# Heavy and Light Chain Edits Against a Lysine-Rich Ligase Surface

A lysine in a short target strand marks this site: its side chain offers both a positive charge and a greasy stem, with another lysine just before it and isoleucines just after. The target is a truncated long-chain-fatty-acid–CoA ligase from Carboxydothermus, possibly a single domain of the enzyme. The binder is an antibody Fv, a heavy and a light variable domain. All structures and all changes in binding here are computed, not measured.

Target sequence: MTPREIEDVFYEYAEVLDVAVVGINEPLATENAVAFVVLKDKAYVEKLLEFCRTKLPPRYIPKKIIPVDFIPKTKTGKVLFGELKEKAI

Starting design, heavy then light: VH: QVQLVQSGAEVKKPGSSVKVSCKASGGTLNSDGISWVRQAPGQGLEWMGGITWIYGTTNYAQKFQGRVTITADESTSTAYMELSSLRSEDTAVYYCAREGEYLDVASGLIAIFNDIWGQGTTVTVSS VL: QSALTQPASVSASPGQSITISCTGTSSDVSSLRSVSWYQQHPGKAPKLLIFDTSSRPSGVSHRFSGSKSGNTASLTISGLQAEDEADYYCSSDISSYQNVFGTGTKVTVL

The predicted pose of the binder on its target:
Amino acid sequence: MTPREIEDVFYEYAEVLDVAVVGINEPLATENAVAFVVLKDKAYVEKLLEFCRTKLPPRYIPKKIIPVDFIPKTKTGKVLFGELKEKAI
Amino acid sequence: QVQLVQSGAEVKKPGSSVKVSCKASGGTLNSDGISWVRQAPGQGLEWMGGITWIYGTTNYAQKFQGRVTITADESTSTAYMELSSLRSEDTAVYYCAREGEYLDVASGLIAIFNDIWGQGTTVTVSS
Amino acid sequence: QSALTQPASVSASPGQSITISCTGTSSDVSSLRSVSWYQQHPGKAPKLLIFDTSSRPSGVSHRFSGSKSGNTASLTISGLQAEDEADYYCSSDISSYQNVFGTGTKVTVL
Repeated sequence: MTPREIEDVFYEYAEVLDVAVVGINEPLATENAVAFVVLKDKAYVEKLLEFCRTKLPPRYIPKKIIPVDFIPKTKTGKVLFGELKEKAI
Repeated sequence: QVQLVQSGAEVKKPGSSVKVSCKASGGTLNSDGISWVRQAPGQGLEWMGGITWIYGTTNYAQKFQGRVTITADESTSTAYMELSSLRSEDTAVYYCAREGEYLDVASGLIAIFNDIWGQGTTVTVSS
Repeated sequence: QSALTQPASVSASPGQSITISCTGTSSDVSSLRSVSWYQQHPGKAPKLLIFDTSSRPSGVSHRFSGSKSGNTASLTISGLQAEDEADYYCSSDISSYQNVFGTGTKVTVL
């Protein structure tokens, strides 16, 4: 399962405005993956996890879910992974 | 680039209150949670409480429940800790620290860590 | 009143490796969760060394590493240097919104 496929599941939850799934040390394997999410209301992060558990096998759920105010991107919309990792890792 | 600057040292009498400020520069408090941690002379670090960014709730260690009040003013990017009914054993350095916050999937709990610390405020309680 | 217990002191010669343990000691802490480690030099504010058990912030030396097994977390300092002489604290959440610091360890470089 790719990071994009995992992100697509996150987007099915109505509170999710933006998401980026990032690997830490290996090719984006779920074991070390981290999800950065922009939520309408960040208090829903626990309910987001409950939702993901109904849609994804446990091995595909990122080990951390990190609510953020925004996901930094280039003018063309490419995620700035370096900045994102420094903000939360 | 974010820095936390705390108010200056204070000398207080027993039974009074102290209010320590913590101003964030280069950022806003709305983007970050804040912890308050104290350290008595020659002693270890003691978590007092904090404001969690994810839920916007204020939480206190059981030991300080009823004596401590933690607030924030978003318009000035300043957090405050007020400790009442001061005693000599409250003599300590008081730190504010920014909270990194995330949901740990294995536990289902919000975890915190303190990545940026203020310089500390010495509060001396003596008669 | 749960505590994270650390050894009071650890010492070693320059170039050696040391490990500082951090053990949950109450019934409220059945297993350690995410653990952070802080370094504090005399008269200074604490500095974050490790978060999420083993993650190192940008700018922290690779000589510092963290791990966890069961109810015990460990901070390892390899290639010990004079500037590593300081107090070290672990920290963990005992529940959502409740945090605790360990008892602290003084590291002496011989």

Residues are numbered sequentially along each chain. The lysine is target Lys64. In the starting model, light Asp52 forms a salt bridge with it and heavy Tyr102 packs against it. Heavy Leu103 and Val105 rest among target Val45, Leu49 and Ile65, while heavy Trp53 covers target Lys42, Pro67 and Val68. Each variant below is compared with the reference, the best design so far.

## 1. Heavy Asp32Phe and Phe113Tyr

Up, down, or flat: predicted binding after heavy Asp32Phe (CDR-H1) and Phe113Tyr (CDR-H3)?

Result: Up. Asp32 has no steady contact, and Phe32 only grazes target Lys87. Phe113 brushes target Ala88, whereas Tyr113 packs on target Ile89. Heavy Tyr102 loses its packing on target Ile66. The firmer aromatic contact with Ile89 may help, but the edits arrive together and neither can be credited alone. Both carry forward into the new reference.

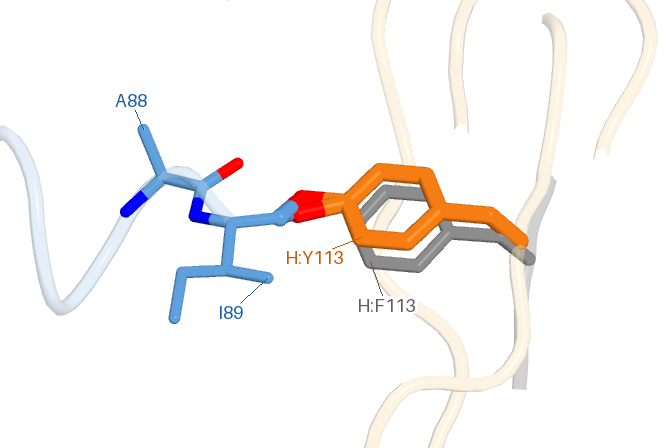
Close-up of heavy Phe113Tyr with target Ala88 and Ile89; the old side chain is gray, the new one orange and the target's residues blue. The close-ups each come from a single predicted structure, whose polar contacts are dashed; the description keeps to bonds found in a majority of the models.

## 2. Heavy Asn30Ser, Trp53Ser, Gly100Gln and Tyr113Arg

Is the variant with heavy Asn30Ser, Trp53Ser, Gly100Gln and Tyr113Arg predicted to bind the target more tightly than the reference does?

Result: No, far less tightly. In CDR-H2, Trp53 packs on target Lys42, Pro67 and Val68; Ser53 merely touches Lys42. That lost aromatic surface is a likely cost. In CDR-H3, Gln100 gains packing on target Ile89, and Arg113 keeps it while its side chain hydrogen-bonds to the backbone of Ala88, though its positive charge sits near that of Lys64. Ser30, in CDR-H1, makes only glancing contacts, as Asn30 does. The reference stands.

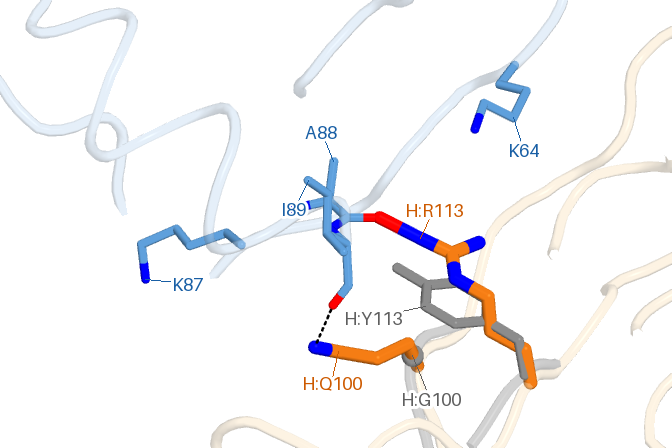
Close-up of heavy Tyr113Arg and Gly100Gln with target Lys64, Lys87, Ala88 and Ile89.

## 3. Heavy Tyr102Met, Val105Trp and Gly108His, light Ser96Tyr

Is the variant with heavy Tyr102Met, Val105Trp and Gly108His plus light Ser96Tyr a predicted improvement over the reference for binding the target?

Result: No, it's a large step backward. The model finds no trustworthy placement, so the new contacts cannot be read. At stake in CDR-H3 are Tyr102's packing on target Lys64 and Val105's packing on Leu49, Ile61, Lys63, Lys64 and Ile65, along with Val105's backbone hydrogen bonds to Arg53 and Lys63. Heavy Gly108 and light Ser96 (CDR-L3) only skim target Glu46, and Gly108 also skims Leu49. Tryptophan is much bulkier than valine and may not fit so enclosed a spot. The reference is unchanged.

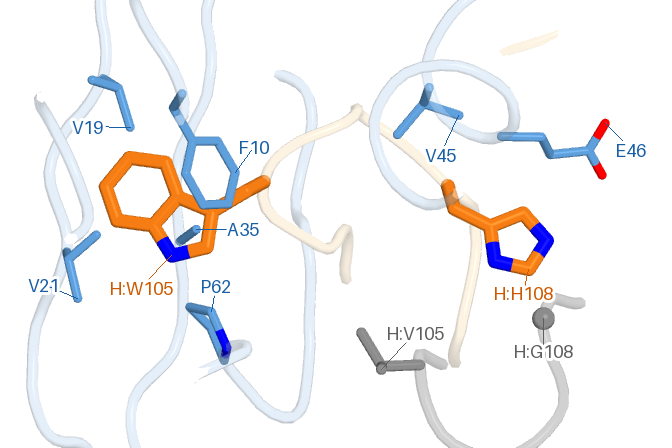
Close-up of heavy Val105Trp and Gly108His, the variant laid onto the earlier design's pose, with target Phe10, Val19, Val21, Ala35, Val45, Glu46 and Pro62.

## 4. Heavy Asn30Ser, Ser31Gly, Tyr55Gly and Asp104Glu

Up, down, or flat: predicted binding after heavy Asn30Ser, Ser31Gly, Tyr55Gly and Asp104Glu?

Result: Down. The binder also settles in a different pose. In CDR-H1, Ser31 hydrogen-bonds to target Asp69; Gly31 instead uses its backbone to bond to Lys85, and Ser30 loses Asn30's light touch on Asp69. In CDR-H2, Tyr55's hydrogen bond to Glu46 gives way to a glancing touch of Gly55 on Lys64. In CDR-H3, Asp104 grazes Lys63, while Glu104's side chain bonds to the backbone of Val79. Glycine has no side chain to replace Ser31's bond, a plausible cost among several. The reference stays.

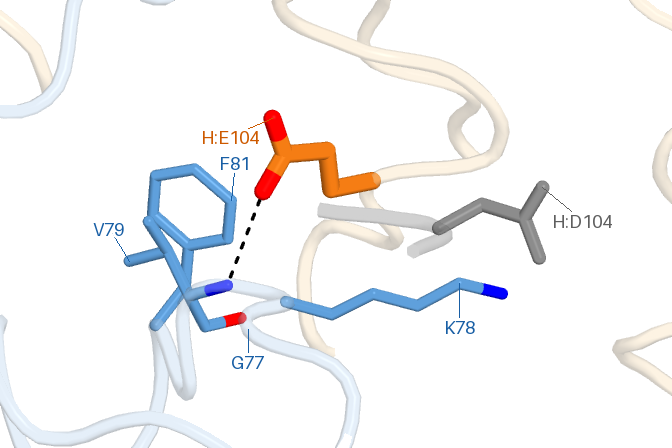
Close-up of heavy Asp104Glu, the old binder laid onto the new pose, with target Gly77, Lys78, Val79 and Phe81.

## 5. Heavy Phe32Glu and Ile54Val

Is the variant with heavy Phe32Glu and Ile54Val predicted to bind the target more tightly than the reference does?

Result: No, far less tightly. In CDR-H2, Ile54 packs on target Pro67, but Val54 only touches Asp69; the smaller side chain probably covers less of the surface. In CDR-H1, Phe32's slight contact with Lys87 becomes an equally slight one between Glu32 and Lys42. Heavy Trp53 also loses Val68, and heavy Tyr55 its hydrogen bond to Glu46. The reference keeps Phe32 and Ile54.

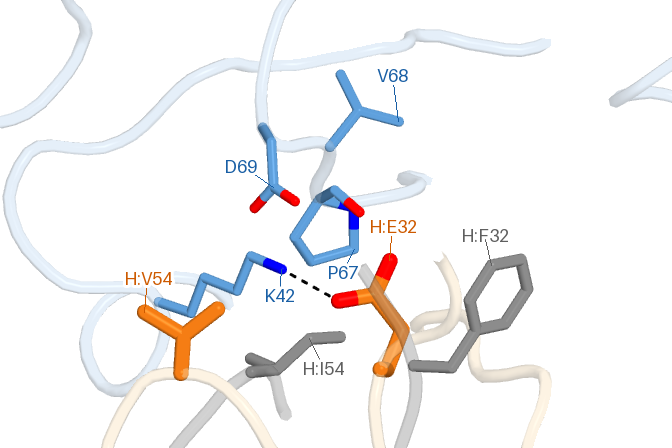
Close-up of heavy Ile54Val and Phe32Glu, the old binder laid onto the new pose, with target Lys42, Pro67, Val68 and Asp69.

## 6. Heavy Tyr55Thr, light Ser55Ala

Is the variant with heavy Tyr55Thr and light Ser55Ala a predicted improvement over the reference for binding the target?

Result: No, it's on par. Heavy Tyr55 hydrogen-bonds to target Glu46, while Thr55 has no steady contact. In CDR-L2, light Ser55 brushes Lys64 and Ala55 brushes Ile89 instead. Losing the Glu46 bond at no visible cost suggests that it contributes little here, unless the light chain edit compensates. Neither edit is carried forward.

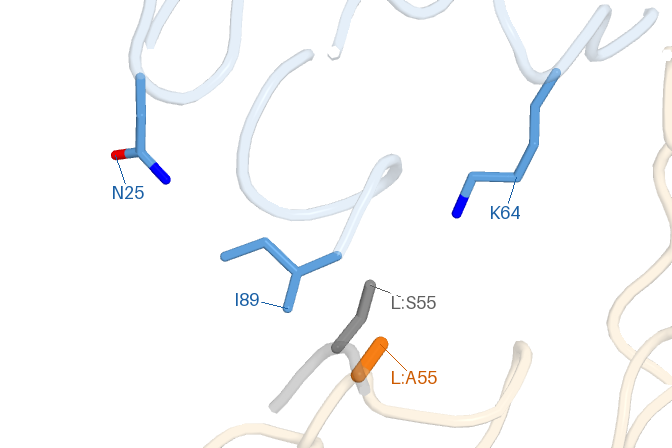
Close-up of light Ser55Ala with target Asn25, Lys64 and Ile89.

## 7. Heavy Asp104Gln, light Ser55Gly

Up, down, or flat: predicted binding after heavy Asp104Gln and light Ser55Gly?

Result: Down, by a wide margin. No reliable pose emerges. In the reference, heavy Asp104 skims target Lys63 and light Ser55 skims Lys64. Glutamine gives up a negative charge near a lysine, which may hurt, but such light contacts do not account for so large a drop. The reference remains in place.

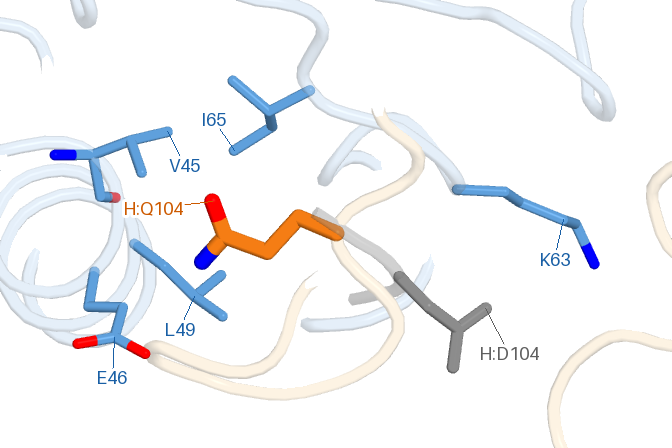
Close-up of heavy Asp104Gln, the variant laid onto the earlier design's pose, with target Val45, Glu46, Leu49, Lys63 and Ile65.

## 8. Heavy Gly100Arg, light Asp93Asn

Is the variant with heavy Gly100Arg and light Asp93Asn predicted to bind the target more tightly than the reference does?

Result: Yes, more tightly. In CDR-H3, Gly100 has no steady contact. Arg100's side chain hydrogen-bonds to the backbone of target Glu86, Lys87 and Ile89, and it packs on Ile89. Light residue 93, in CDR-L3, has no steady contact before or after. Arginine's long, polar side chain probably supplies the gain, though no variant tests it alone. Both edits join the reference.

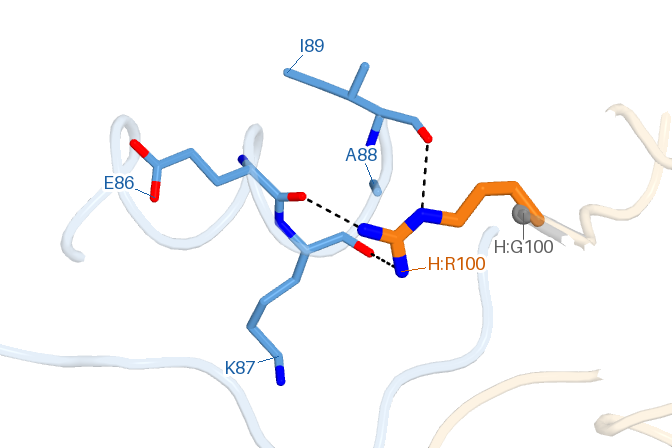
Close-up of heavy Gly100Arg with target Glu86, Lys87, Ala88 and Ile89.

## 9. Heavy Trp53Met and Leu103His

Is the variant with heavy Trp53Met and Leu103His a predicted improvement over the reference for binding the target?

Result: No, it's a large step backward. The predicted placement is too uncertain to interpret. Trp53 had covered target Lys42, Pro67 and Val68. Leu103, in CDR-H3, had packed on Val45, Glu46, Leu49 and Ile65, with a backbone-to-backbone hydrogen bond to Ile65. Histidine is more polar than leucine and probably suits these greasy neighbors less well. The reference holds.

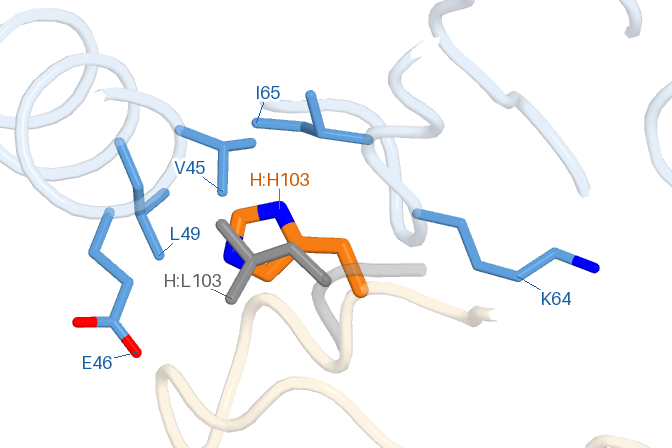
Close-up of heavy Leu103His, the variant laid onto the earlier design's pose, with target Val45, Glu46, Leu49, Lys64 and Ile65.

## 10. Heavy Ile54Lys and Glu101Leu

Up, down, or flat: predicted binding after heavy Ile54Lys and Glu101Leu?

Result: Down, by a wide margin. Ile54 packs on target Lys42 and Pro67 in the reference; Lys54 has no steady contact, perhaps because its charge is repelled by Lys42. In CDR-H3, Leu101 does pack on Pro67, where Glu101 only grazed it and Ile66, and heavy Ile110 gains packing on Glu46. Against that, heavy Trp53 loses Val68, and heavy Tyr55 loses both Ala43 and its bond to Glu46. The reference is kept.

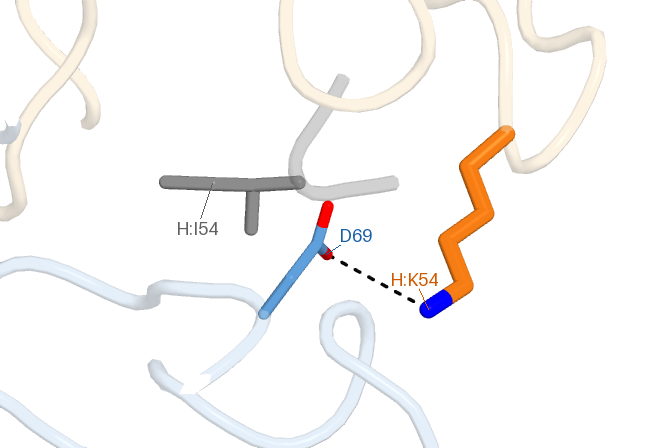
Close-up of heavy Ile54Lys, the old binder laid onto the new pose, with target Asp69.

## 11. Heavy Trp53Tyr, Tyr102Glu and Val105Gln, light Ser96His

Is the variant with heavy Trp53Tyr, Tyr102Glu and Val105Gln plus light Ser96His predicted to bind the target more tightly than the reference does?

Result: No, far less tightly. The model cannot settle how this binder sits. The edits touch Trp53's patch, Tyr102's packing on target Lys64 and Ile66, and Val105's place among Leu49, Ile61 and Ile65; light Ser96 only brushes Glu46. Polar glutamine is a poor match for Val105's greasy surroundings, a likely contributor among four edits. The reference does not move.

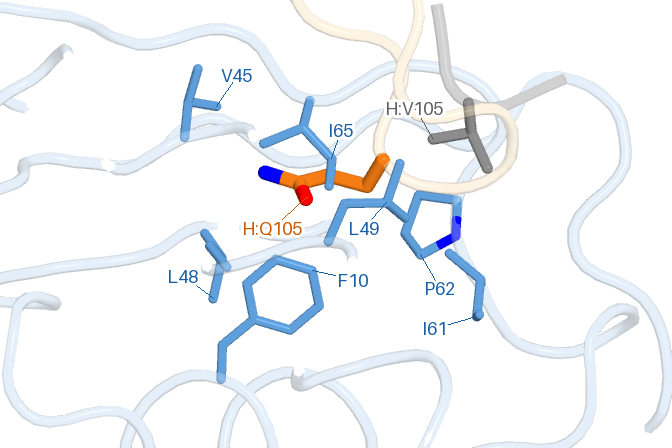
Close-up of heavy Val105Gln, the variant laid onto the earlier design's pose, with target Phe10, Val45, Leu48, Leu49, Ile61, Pro62 and Ile65.

## 12. Heavy Trp53Pro, Asp104Ile and Tyr113Phe, light Asp52Tyr

Is the variant with heavy Trp53Pro, Asp104Ile and Tyr113Phe plus light Asp52Tyr a predicted improvement over the reference for binding the target?

Result: No, it's a large step backward. Again the pose is unreliable. Light Asp52, in CDR-L2, forms a salt bridge with target Lys64, which uncharged tyrosine cannot do; that is one probable cost. Also at risk are Trp53's packing, Asp104's light touch on Lys63, and Tyr113's packing on Ile89 and side-chain hydrogen bonds to the backbone of Ala88 and Ile89. The reference survives.

## 13. Heavy Trp53Arg, Ile54Tyr, Leu103Lys and Val105Ser

Up, down, or flat: predicted binding after heavy Trp53Arg, Ile54Tyr, Leu103Lys and Val105Ser?

Result: Down, by a wide margin. All four replaced residues pack on the target in the reference, and the variant has no dependable pose to compare. Lysine at 103 would put a charge beside target Val45, Leu49 and Ile65, which is probably unfavorable, but the edits cannot be separated. The reference stays as it was.

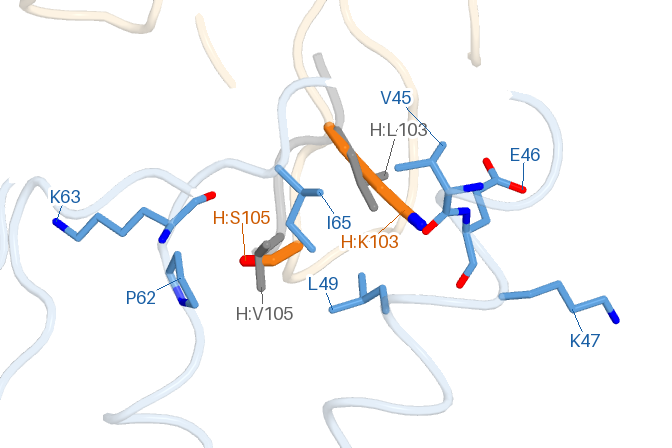
Close-up of heavy Leu103Lys and Val105Ser, the variant laid onto the earlier design's pose, with target Val45, Glu46, Lys47, Leu49, Pro62, Lys63 and Ile65.

## 14. Heavy Ile54Arg, Arg100Phe and Leu103Phe, light Asp52Ser

Is the variant with heavy Ile54Arg, Arg100Phe and Leu103Phe plus light Asp52Ser predicted to bind the target more tightly than the reference does?

Result: No, far less tightly. The modelled arrangement is not trustworthy. Phenylalanine at 100 cannot make Arg100's side-chain hydrogen bonds to the target backbone, a plausible loss. The edits also replace Ile54 beside Lys42, Leu103 in its greasy patch, and the acid that pairs with Lys64. The reference continues.

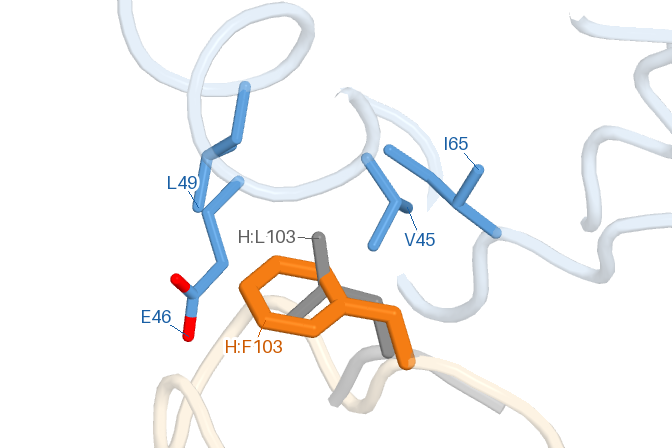
Close-up of heavy Leu103Phe with target Val45, Glu46, Leu49 and Ile65.

## 15. Heavy Ile54Leu and Leu103Met, light Phe51Leu and Asp52Ser

Is the variant with heavy Ile54Leu and Leu103Met plus light Phe51Leu and Asp52Ser a predicted improvement over the reference for binding the target?

Result: No, it's a step backward. Three edits keep their contacts: Leu54 on target Lys42 and Pro67, Met103 on Val45, Glu46, Leu49 and Ile65, and light Leu51, a framework residue, on Ile89. Light Ser52 still packs on Lys64 but loses the salt bridge, the likeliest cost. Heavy Tyr113 also loses its packing on Ile89. The reference is retained.

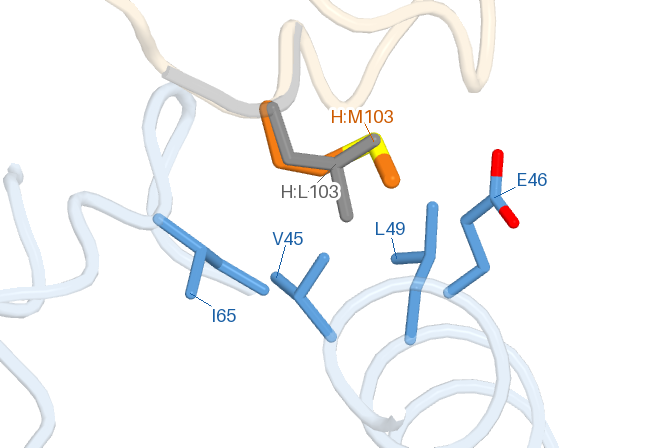
Close-up of heavy Leu103Met with target Val45, Glu46, Leu49 and Ile65.

## 16. Heavy Asn30Ser and Ala111Leu, light Ser31Arg and Asn99Leu

Up, down, or flat: predicted binding after heavy Asn30Ser and Ala111Leu plus light Ser31Arg and Asn99Leu?

Result: Up. None of the four positions, in CDR-H1, CDR-H3, CDR-L1 and CDR-L3 respectively, has a steady target contact before or after. Elsewhere, heavy Trp53 gains packing on target Asp69 while heavy Tyr113 loses its packing on Ile89. These contacts do not explain the gain. All four edits enter the new reference.

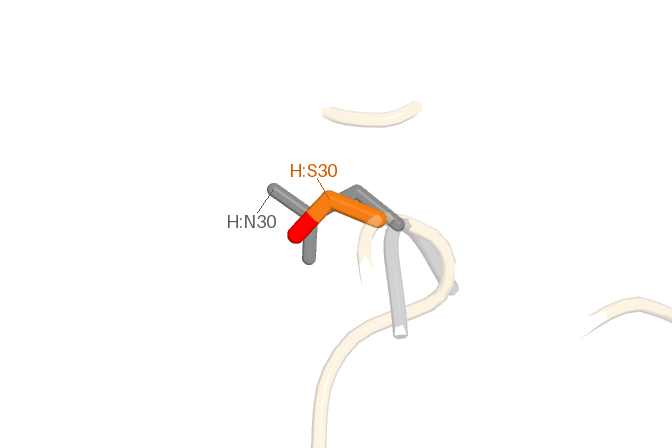
Close-up of heavy Asn30Ser, with no target residue close enough to be drawn.

## 17. Heavy Ile54Val, Tyr55Trp and Arg100Leu, light Asp52Glu

Is the variant with heavy Ile54Val, Tyr55Trp and Arg100Leu plus light Asp52Glu predicted to bind the target more tightly than the reference does?

Result: No, far less tightly. Arg100's side chain bonds to the backbone of target Glu86 and Lys87; Leu100, unable to do so, just touches Ile89, a probable cost. Val54 swaps Pro67 for Ala43 while keeping Lys42. Trp55 has no steady contact, where Tyr55 packed on Ala43 and bonded to Glu46. Light Glu52 keeps its salt bridge with Lys64 but loses the one with Lys63. Heavy Trp53 lets go of Val68 and Asp69. The reference holds firm.

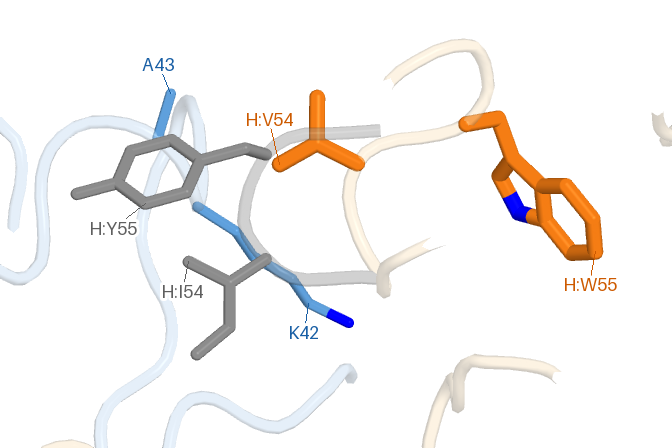
Close-up of heavy Ile54Val and Tyr55Trp, the old binder laid onto the new pose, with target Lys42 and Ala43.

## 18. Heavy Ile54Glu, Tyr55Ile and Leu103Trp, light Phe51Met

Is the variant with heavy Ile54Glu, Tyr55Ile and Leu103Trp plus light Phe51Met a predicted improvement over the reference for binding the target?

Result: No, it's a large step backward. No firm pose is available. Tryptophan is far larger than leucine and may crowd the patch formed by target Val45, Glu46, Leu49 and Ile65. The other edits replace Ile54 on Lys42 and Pro67, Tyr55 on Ala43 and Glu46, and light Phe51 on Ile89. The reference is not displaced.

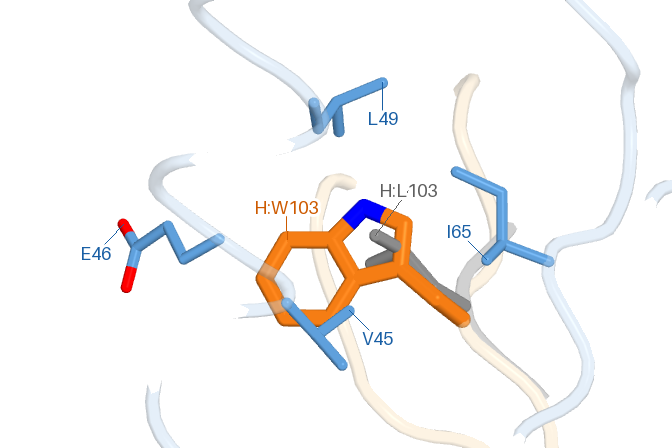
Close-up of heavy Leu103Trp with target Val45, Glu46, Leu49 and Ile65.

## The best design

The best predicted binder is variant 16, modelled as far stronger than the starting design, with a well-defined interface. It carries heavy Asn30Ser, Asp32Phe, Gly100Arg, Ala111Leu and Phe113Tyr, and light Ser31Arg, Asp93Asn and Asn99Leu.

Final design, heavy then light: VH: QVQLVQSGAEVKKPGSSVKVSCKASGGTLSSFGISWVRQAPGQGLEWMGGITWIYGTTNYAQKFQGRVTITADESTSTAYMELSSLRSEDTAVYYCAREREYLDVASGLILIYNDIWGQGTTVTVSS VL: QSALTQPASVSASPGQSITISCTGTSSDVSRLRSVSWYQQHPGKAPKLLIFDTSSRPSGVSHRFSGSKSGNTASLTISGLQAEDEADYYCSSNISSYQLVFGTGTKVTVL

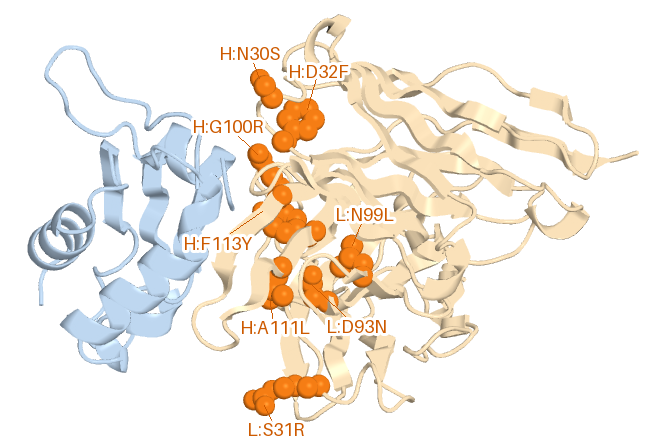
The whole final complex, with the target pale blue, the binder pale orange, and the side chains that differ from the start as orange spheres.

## What this target wants from a binder

The predictions favor a greasy center with polar contacts around it. Heavy Leu103 and Val105 fill that center against target Val45, Leu49 and Ile65. Methionine at 103 keeps the contacts, but every variant with a polar, charged or aromatic replacement there falls far behind, as does every variant that changes Val105.

Heavy Trp53 appears to want its broad aromatic surface over Lys42, Pro67 and Val68: all five replacements sit in much weaker variants. Beside it, heavy Ile54 favors a branched or similarly sized greasy side chain. Leucine preserves its contacts, valine loses Pro67 both times, and charged residues do badly.

Light position 52 favors an acid, aspartate above all, to pair with Lys64 and Lys63. Heavy position 100 favors arginine, whose side chain reaches the backbone near the target's C-terminus; the variants with phenylalanine or leucine there are much weaker. Heavy Tyr55 looks more negotiable, since threonine is tolerated.

The things to avoid are positive charge facing Lys42, polar groups in the greasy center, and oversized side chains at heavy 103 or 105. Most of these edits were tested in combination, so each lesson is a tendency, not a proven single-residue effect. The gain from the four edits away from the interface remains unexplained.